The starting design is a 65-residue minibinder that lays a strand and a helix against a bacterial CAP domain-containing protein.

Target sequence: MSQVVTARGITYRKDDLMALINAKRISNGVSPLKYNQQLNQAAQQKAEDMSKNNYFSHVSPIDGTKWSNFIESSGYNYVEAGENLANGFDNPNEMVESWMDSPTHRQNIVSKGMKETGFGIALGKLDETPTVFVVQVFGRENN

Starting binder: MERVLELPREESRGNGVERAIEIYDRFVREIEAEHGGDFEIIALQIVIDKDRITIRIEYVRRRRR

This is the structural model for those sequences.
Amino acid sequence: MSQVVTARGITYRKDDLMALINAKRISNGVSPLKYNQQLNQAAQQKAEDMSKNNYFSHVSPIDGTKWSNFIESSGYNYVEAGENLANGFDNPNEMVESWMDSPTHRQNIVSKGMKETGFGIALGKLDETPTVFVVQVFGRENN
Amino acid sequence: MERVLELPREESRGNGVERAIEIYDRFVREIEAEHGGDFEIIALQIVIDKDRITIRIEYVRRRRR
């Protein structure tokens, strides 16, 4: 197989991600998630942390900070929360399909208990390979 | 609002991604310096082709509740 160097355009828009995720929820009989500014801030801070510190994990290897600590720092008072991570996908649709094919990621996406969500997107690298980190956090507030 | 930079590929070290990451980090720092924590990133576009590297960050100011 010959390697072809062509233009590579990778575009992530949070509105597109929201639409893709809610389409999966609707097709699975679950109500759409609502965008939440605090969860969006938490997800973005997580994505930036992975970018700056060159890691891909629910827990920072630098200082042990957990993904949920970013949610807590944003002021979101949750009774339920979740996190899906991705890196290295060519486009958002393929990324969401991959999450739906993964039982643990799928469980967050189609959870009936989750009501709100936010996204983070950041450019970084992993093992000397360029990547876009994508974070989705899910939550339900104590209401 | 947005921050955009396009560079010729030949000005970049390696495969161009290290340069793209440097630009991205600078843009985030500049946005933070201008707006503090009162902004939200809404889109990220990266284009790397044989001639050019383009980084685009789209963002909005966060409104008070």

The binder's second strand runs along target R8 to K14, pairing through backbone hydrogen bonds. Its helix covers target A122 to K125 and reaches target E48. All structures and outcomes here are computed predictions, untested by experiment. Each design changes the current lead, the best binder so far, and residues are the binder's unless marked as the target's.

## Design 1: E18K, E40R

Problem: E18 forms a salt bridge with target K125 near target E128, while E40 grazes target Y35, Q37 and N40. What does reversing both charges do?

Solution: The design ranks lower, with no reliable placement on the target. Losing the salt bridge may contribute.

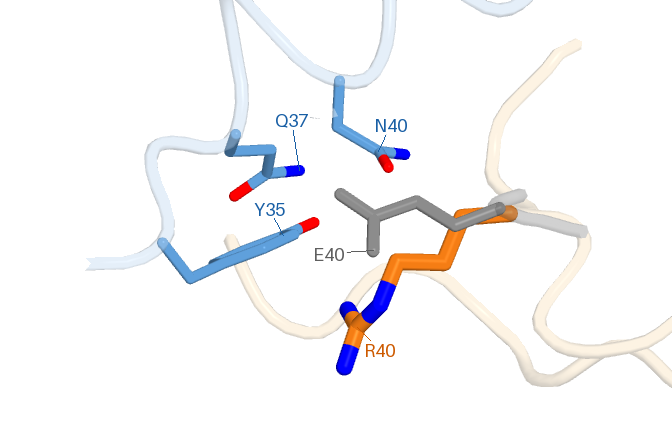
E40R beside target Y35, Q37 and N40, with the old side chain gray, the new one orange and target residues blue. The close-ups each come from a single predicted structure, whose polar contacts are dashed; the text follows the consensus of the predictions, so the two can differ.

## Design 2: I41N, L44N, E58I

Problem: I41 touches target Q44, L44 rests on target I121 to L123, and E58 pairs with target R13. What if they swap polar and nonpolar character?

Solution: This is computed to be strongly unfavorable, and the pose is uncertain. It probably sacrifices both hydrophobic packing and a salt bridge.

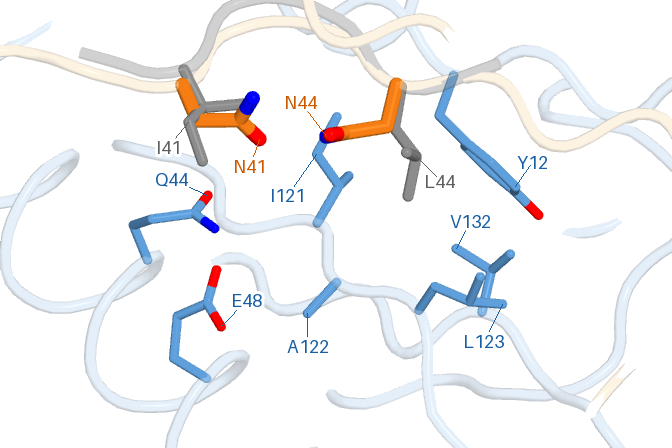
L44N and I41N overlaid on the earlier pose, near target Q44, I121 and L123.

## Design 3: I21L, L44Y

Problem: I21 lies over target L123 to K125, and L44 over target I121 to L123. How do leucine and tyrosine fare in their places?

Solution: They rank lower, without a dependable pose. Tyrosine may be too large for the space at 44.

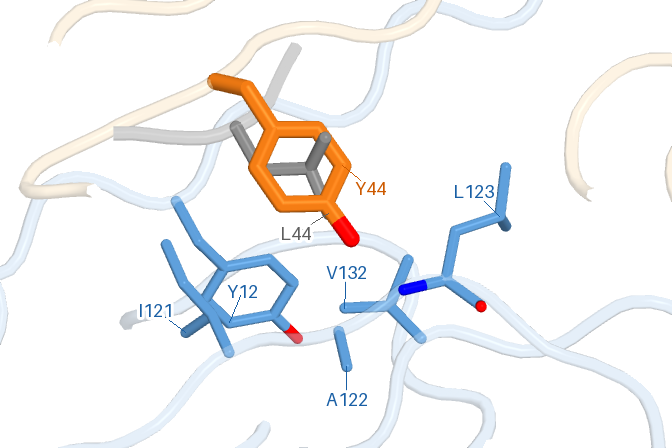
L44Y overlaid on the earlier pose, near target I121 to L123.

## Design 4: I41Y, Q45Y, R65T

Problem: I41 meets target K14 and Q44, Q45 hydrogen-bonds to target T11, and R65 has no lasting partner. What do two tyrosines and a threonine bring?

Solution: The ranking is about the same, so the current lead stays. Y41 keeps both contacts, and Y45 touches target T11 without the hydrogen bond, suggesting that bond is dispensable.

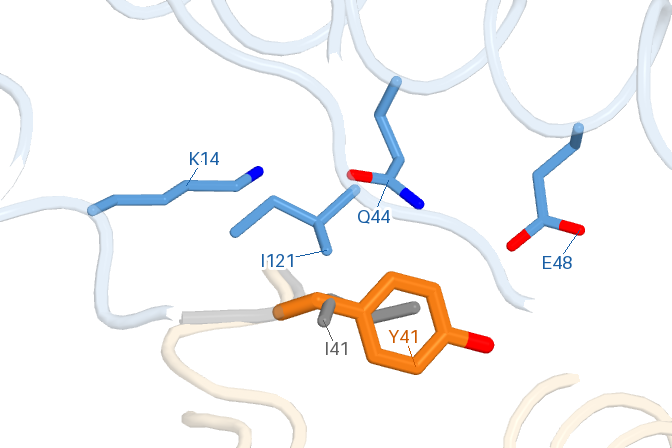
I41Y beside target K14 and Q44.

## Design 5: L44Y, R62H

Problem: L44 covers target I121 to L123, and loop residue R62 leans on target Q37. What happens with tyrosine and histidine?

Solution: The pair is computed to be unfavorable, with no clear docking. Sharing L44Y with design 3 casts suspicion on the tyrosine.

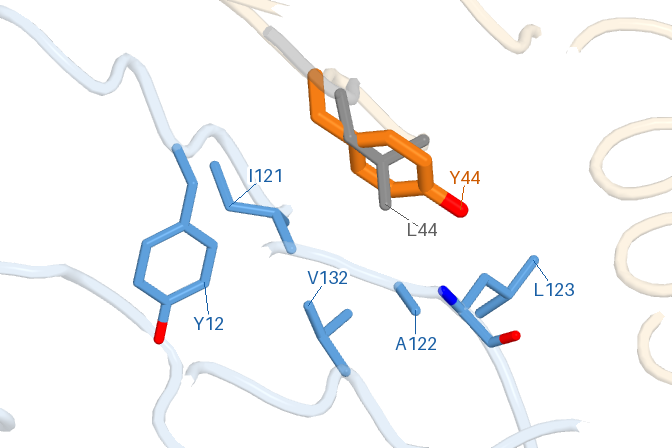
L44Y among target Y12, I121 and L123.

## Design 6: I46N, R63K

Problem: I46 pairs with the backbone of target I10 and touches target L123, while R63 skims target Q37. Do asparagine and lysine suit these spots?

Solution: The design ranks far lower and cannot be placed reliably. Asparagine, short, polar and poorly suited to strands, seems the likelier cause.

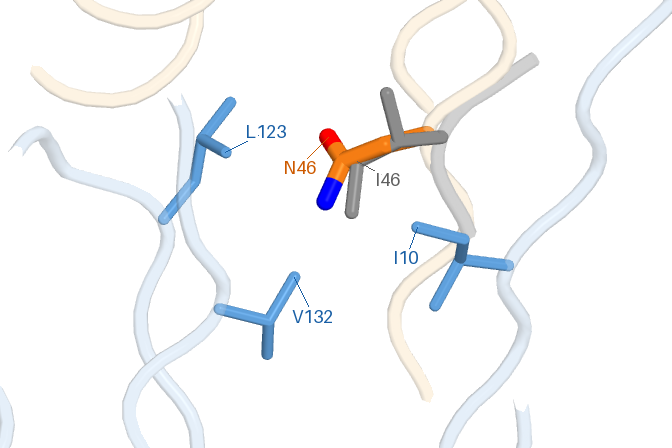
I46N overlaid on the earlier pose, near target I10, L123 and V132.

## Design 7: Y24M, A43R, V47T

Problem: Y24 hydrogen-bonds to target E48 and covers target A122 and L123. A43 touches target R13, and V47 brushes target R8 and G9. What does replacing all three do?

Solution: The result is computed to be very unfavorable, with an unresolved pose. R43 could repel target R13, and losing the ring at 24 may cost packing.

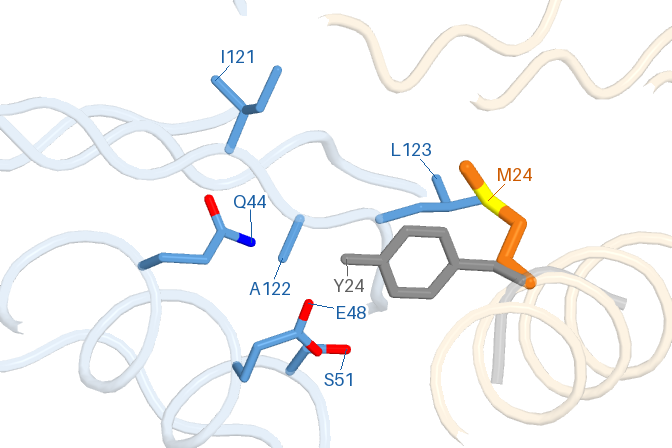
Y24M overlaid on the earlier pose, near target E48, A122 and L123.

## Design 8: E40K, E58T

Problem: E40 lightly contacts target Y35, Q37 and N40, and E58 bridges to target R13. What if both acids go?

Solution: It ranks lower, and no convincing complex emerges. Negative charge may be useful near target R13 and K14.

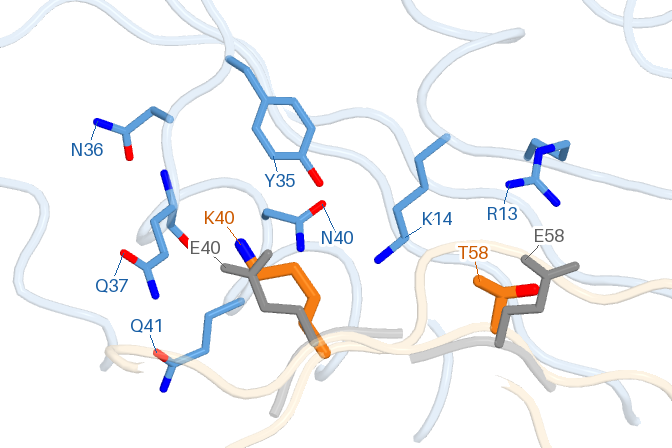
E40K and E58T overlaid on the earlier pose, near target R13, K14 and Y35.

## Design 9: I21A, I42L

Problem: I21 spans target L123 to K125, and I42 pairs with the backbone of target K14. How much do these isoleucines matter?

Solution: The design roughly ties and is not kept. A21 reaches only target G124, so the lost packing appears nonessential, while L42 preserves the backbone bond.

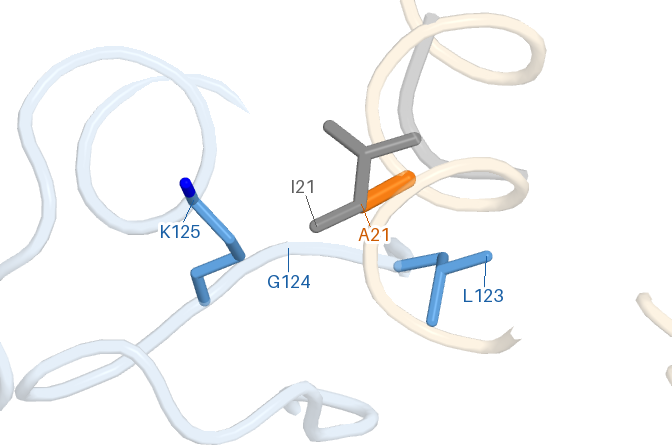
I21A beside target L123, G124 and K125.

## Design 10: Y24F, E40V, R62L

Problem: Y24 hydrogen-bonds to target E48, while E40 and R62 sit by target Q37. What if all three become nonpolar?

Solution: The combination ranks lower, with its placement in doubt. The contacts cannot tell us which change is responsible.

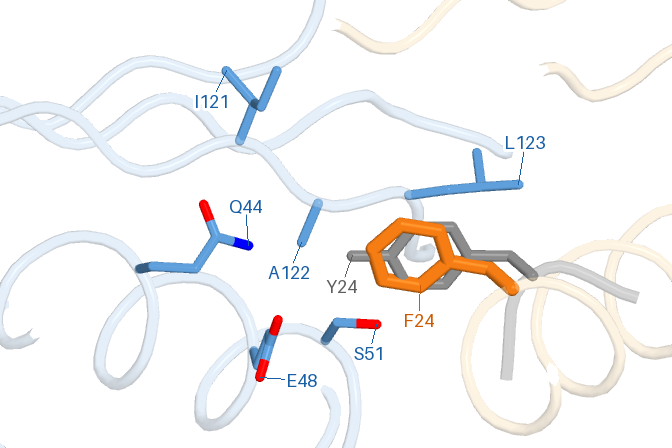
Y24F near target E48, A122 and L123.

## Design 11: Y24V, I42Y, L44Y

Problem: Y24 and L44 share target A122 and L123, and I42 pairs with target K14. Can aromatic bulk move from helix to strand?

Solution: The move is computed to be unfavorable and yields no trustworthy pose. Crowding at 44 is again plausible, as is a gap at 24.

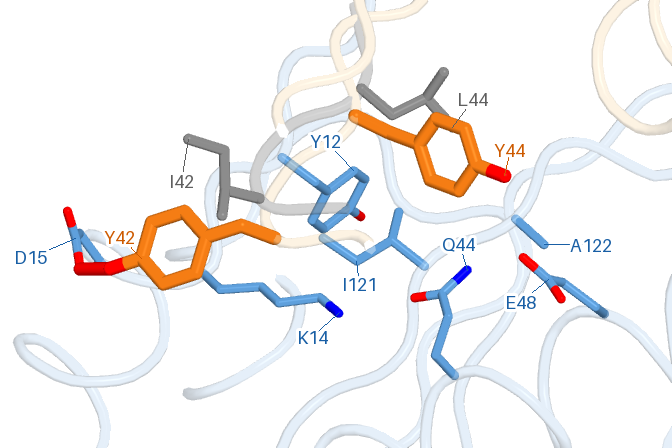
L44Y and I42Y near target Y12, K14 and I121.

## Design 12: I46Q, V47D

Problem: I46 contacts target I10 and L123, while V47 just reaches target R8 and G9. How does a polar pair compare?

Solution: It ranks about level, leaving the current lead in place. Q46 retains both contacts and D47 settles against target G9. Glutamine's extra length may permit packing that asparagine could not supply.

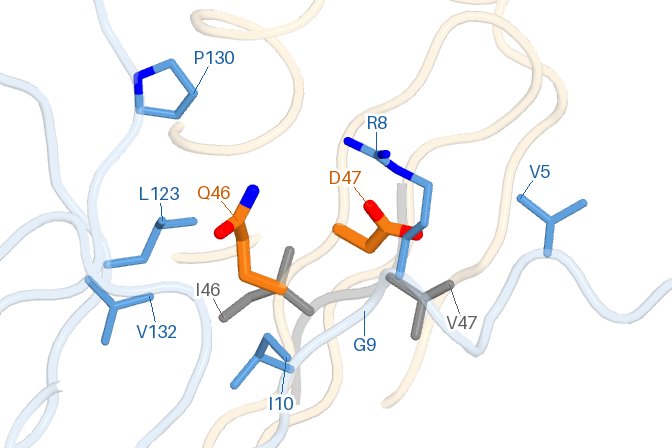
I46Q and V47D near target G9, I10 and L123.

## Design 13: I41D, I46L

Problem: I41 rests against target Q44, and I46 against target L123. What follows from an acid at 41 and leucine at 46?

Solution: The design ranks lower, lacking a settled pose. Aspartate may weaken the strand or be repelled by target E48, though its effect is not isolated.

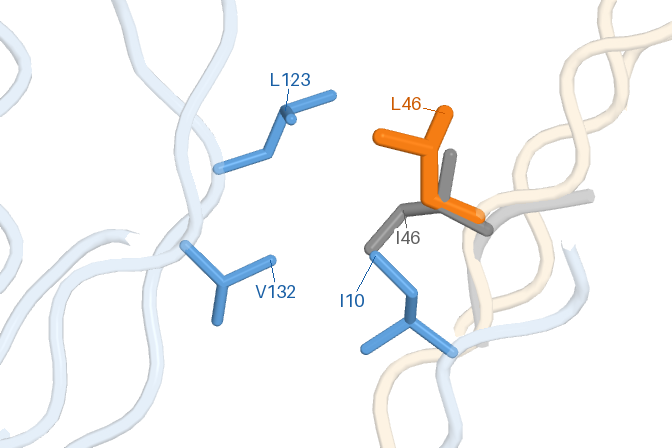
I46L beside target I10, L123 and V132.

## Design 14: L7V, Y24F, Q45R

Problem: L7 has no stable target contact, Y24 hydrogen-bonds to target E48, and Q45 to target T11. How do valine, phenylalanine and arginine perform?

Solution: This is computed to be strongly favorable, and all three changes enter the current lead. Both hydrogen bonds vanish, but F24 still covers target A122 and L123, and R45 touches target T11. V17 gains contacts with target K125 and T129, and D25 with target K52. The helix may seat better, but Y24F also appeared in design 10 and cannot take sole credit.

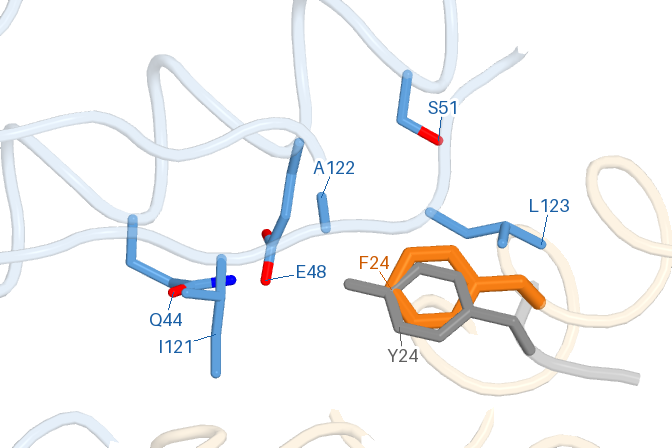
Y24F beside target E48, A122 and L123.

## Design 15: V17K, K50N

Problem: V17 nestles against target K125, T129 and P130, and K50 touches target V5. What do lysine and asparagine do here?

Solution: They rank far lower, with no credible docking. A long, positive side chain probably fits poorly beside target K125.

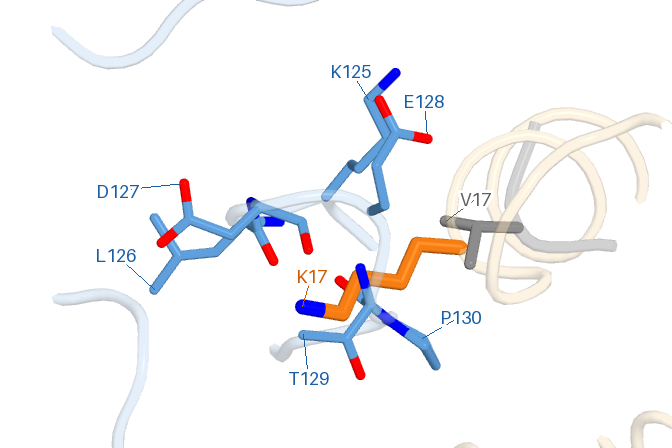
V17K overlaid on the earlier pose, near target K125, T129 and P130.

## Design 16: H35Y, I48Y

Problem: H35 has no persistent target contact, while I48 pairs with the backbone of target R8 and touches target R8 and P130. What if both become tyrosine?

Solution: The design ranks higher and becomes the current lead. Y48 keeps those contacts and adds target T129. R9 gains a hydrogen bond to the backbone of target E128, while L44 loses touch with target V132. Since binder Y35 remains unengaged, the broader ring at 48 is the likelier contributor.

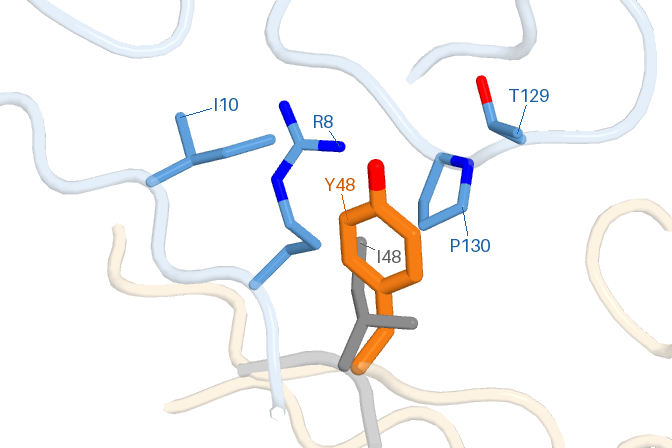
I48Y among target R8, T129 and P130.

## Design 17: A43M, L44F

Problem: A43 lies against target R13, and L44 against target I121 and A122. Is there room for larger nonpolar side chains?

Solution: Enlarging both is computed to be highly unfavorable, and the pose becomes unreliable. Crowding may disrupt the strand pairing, consistent with the L44Y designs.

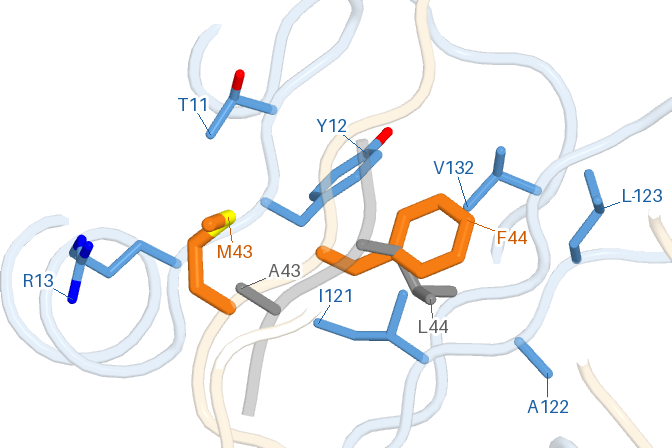
L44F and A43M near target R13, I121 and A122.

## Design 18: V28R, I46L

Problem: V28 touches target E48, and I46 sits on target L123, P130 and V132. What do arginine and leucine offer?

Solution: The ranking hardly moves, and neither change is kept. L46 adds packing against target I10 and T131. R28 forms a salt bridge with target E48 but approaches target K52, which may cancel the benefit.

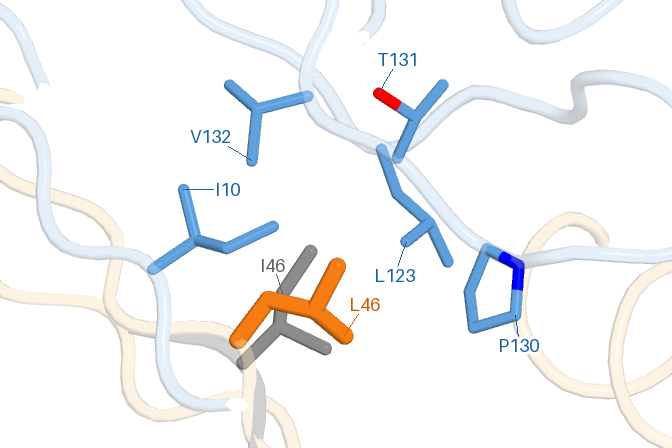
I46L among target I10, L123, T131 and V132.

## What this target wants

Design 16 is the overall best, carrying L7V, Y24F, H35Y, Q45R and I48Y. It ranks far higher than the start, and its interface is predicted with confidence.

Final binder: MERVLEVPREESRGNGVERAIEIFDRFVREIEAEYGGDFEIIALRIVYDKDRITIRIEYVRRRRR

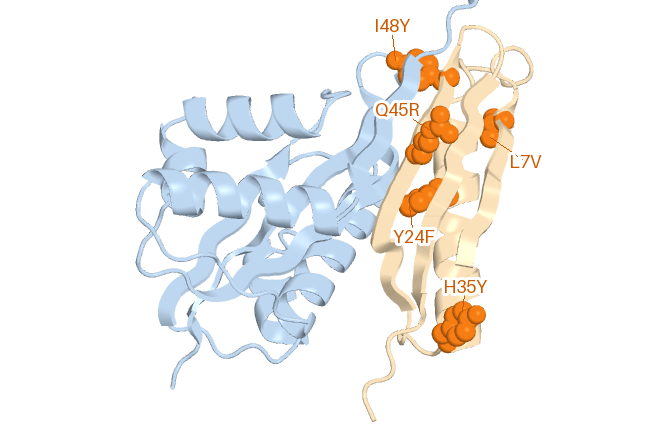
The final complex, with the target pale blue, the binder pale orange and side chains that differ from the start as orange spheres.

The predictions favor a strand whose backbone at 42, 44, 46 and 48 pairs with target K14, Y12, I10 and R8. Because changes always came in groups, side-chain preferences are inferences. They point to a small residue at 43, leucine at 44 against target I121 and A122, and tyrosine at 48 against target T129 and P130. Position 46 appears to accept isoleucine, leucine or glutamine, all of which can reach target L123.

On the helix, the predictions favor compact, nonpolar V17 by target P130 and an aromatic ring at 24 over target A122 and L123. Around this core, the acids E18, E40 and E58 meet target K125, K14 and R13 in the final model.

The lower-ranked designs suggest avoiding aromatics at 44, bulk at 43, lysine at 17, asparagine at 41, 44 or 46, aspartate at 41, and the loss of those three acids.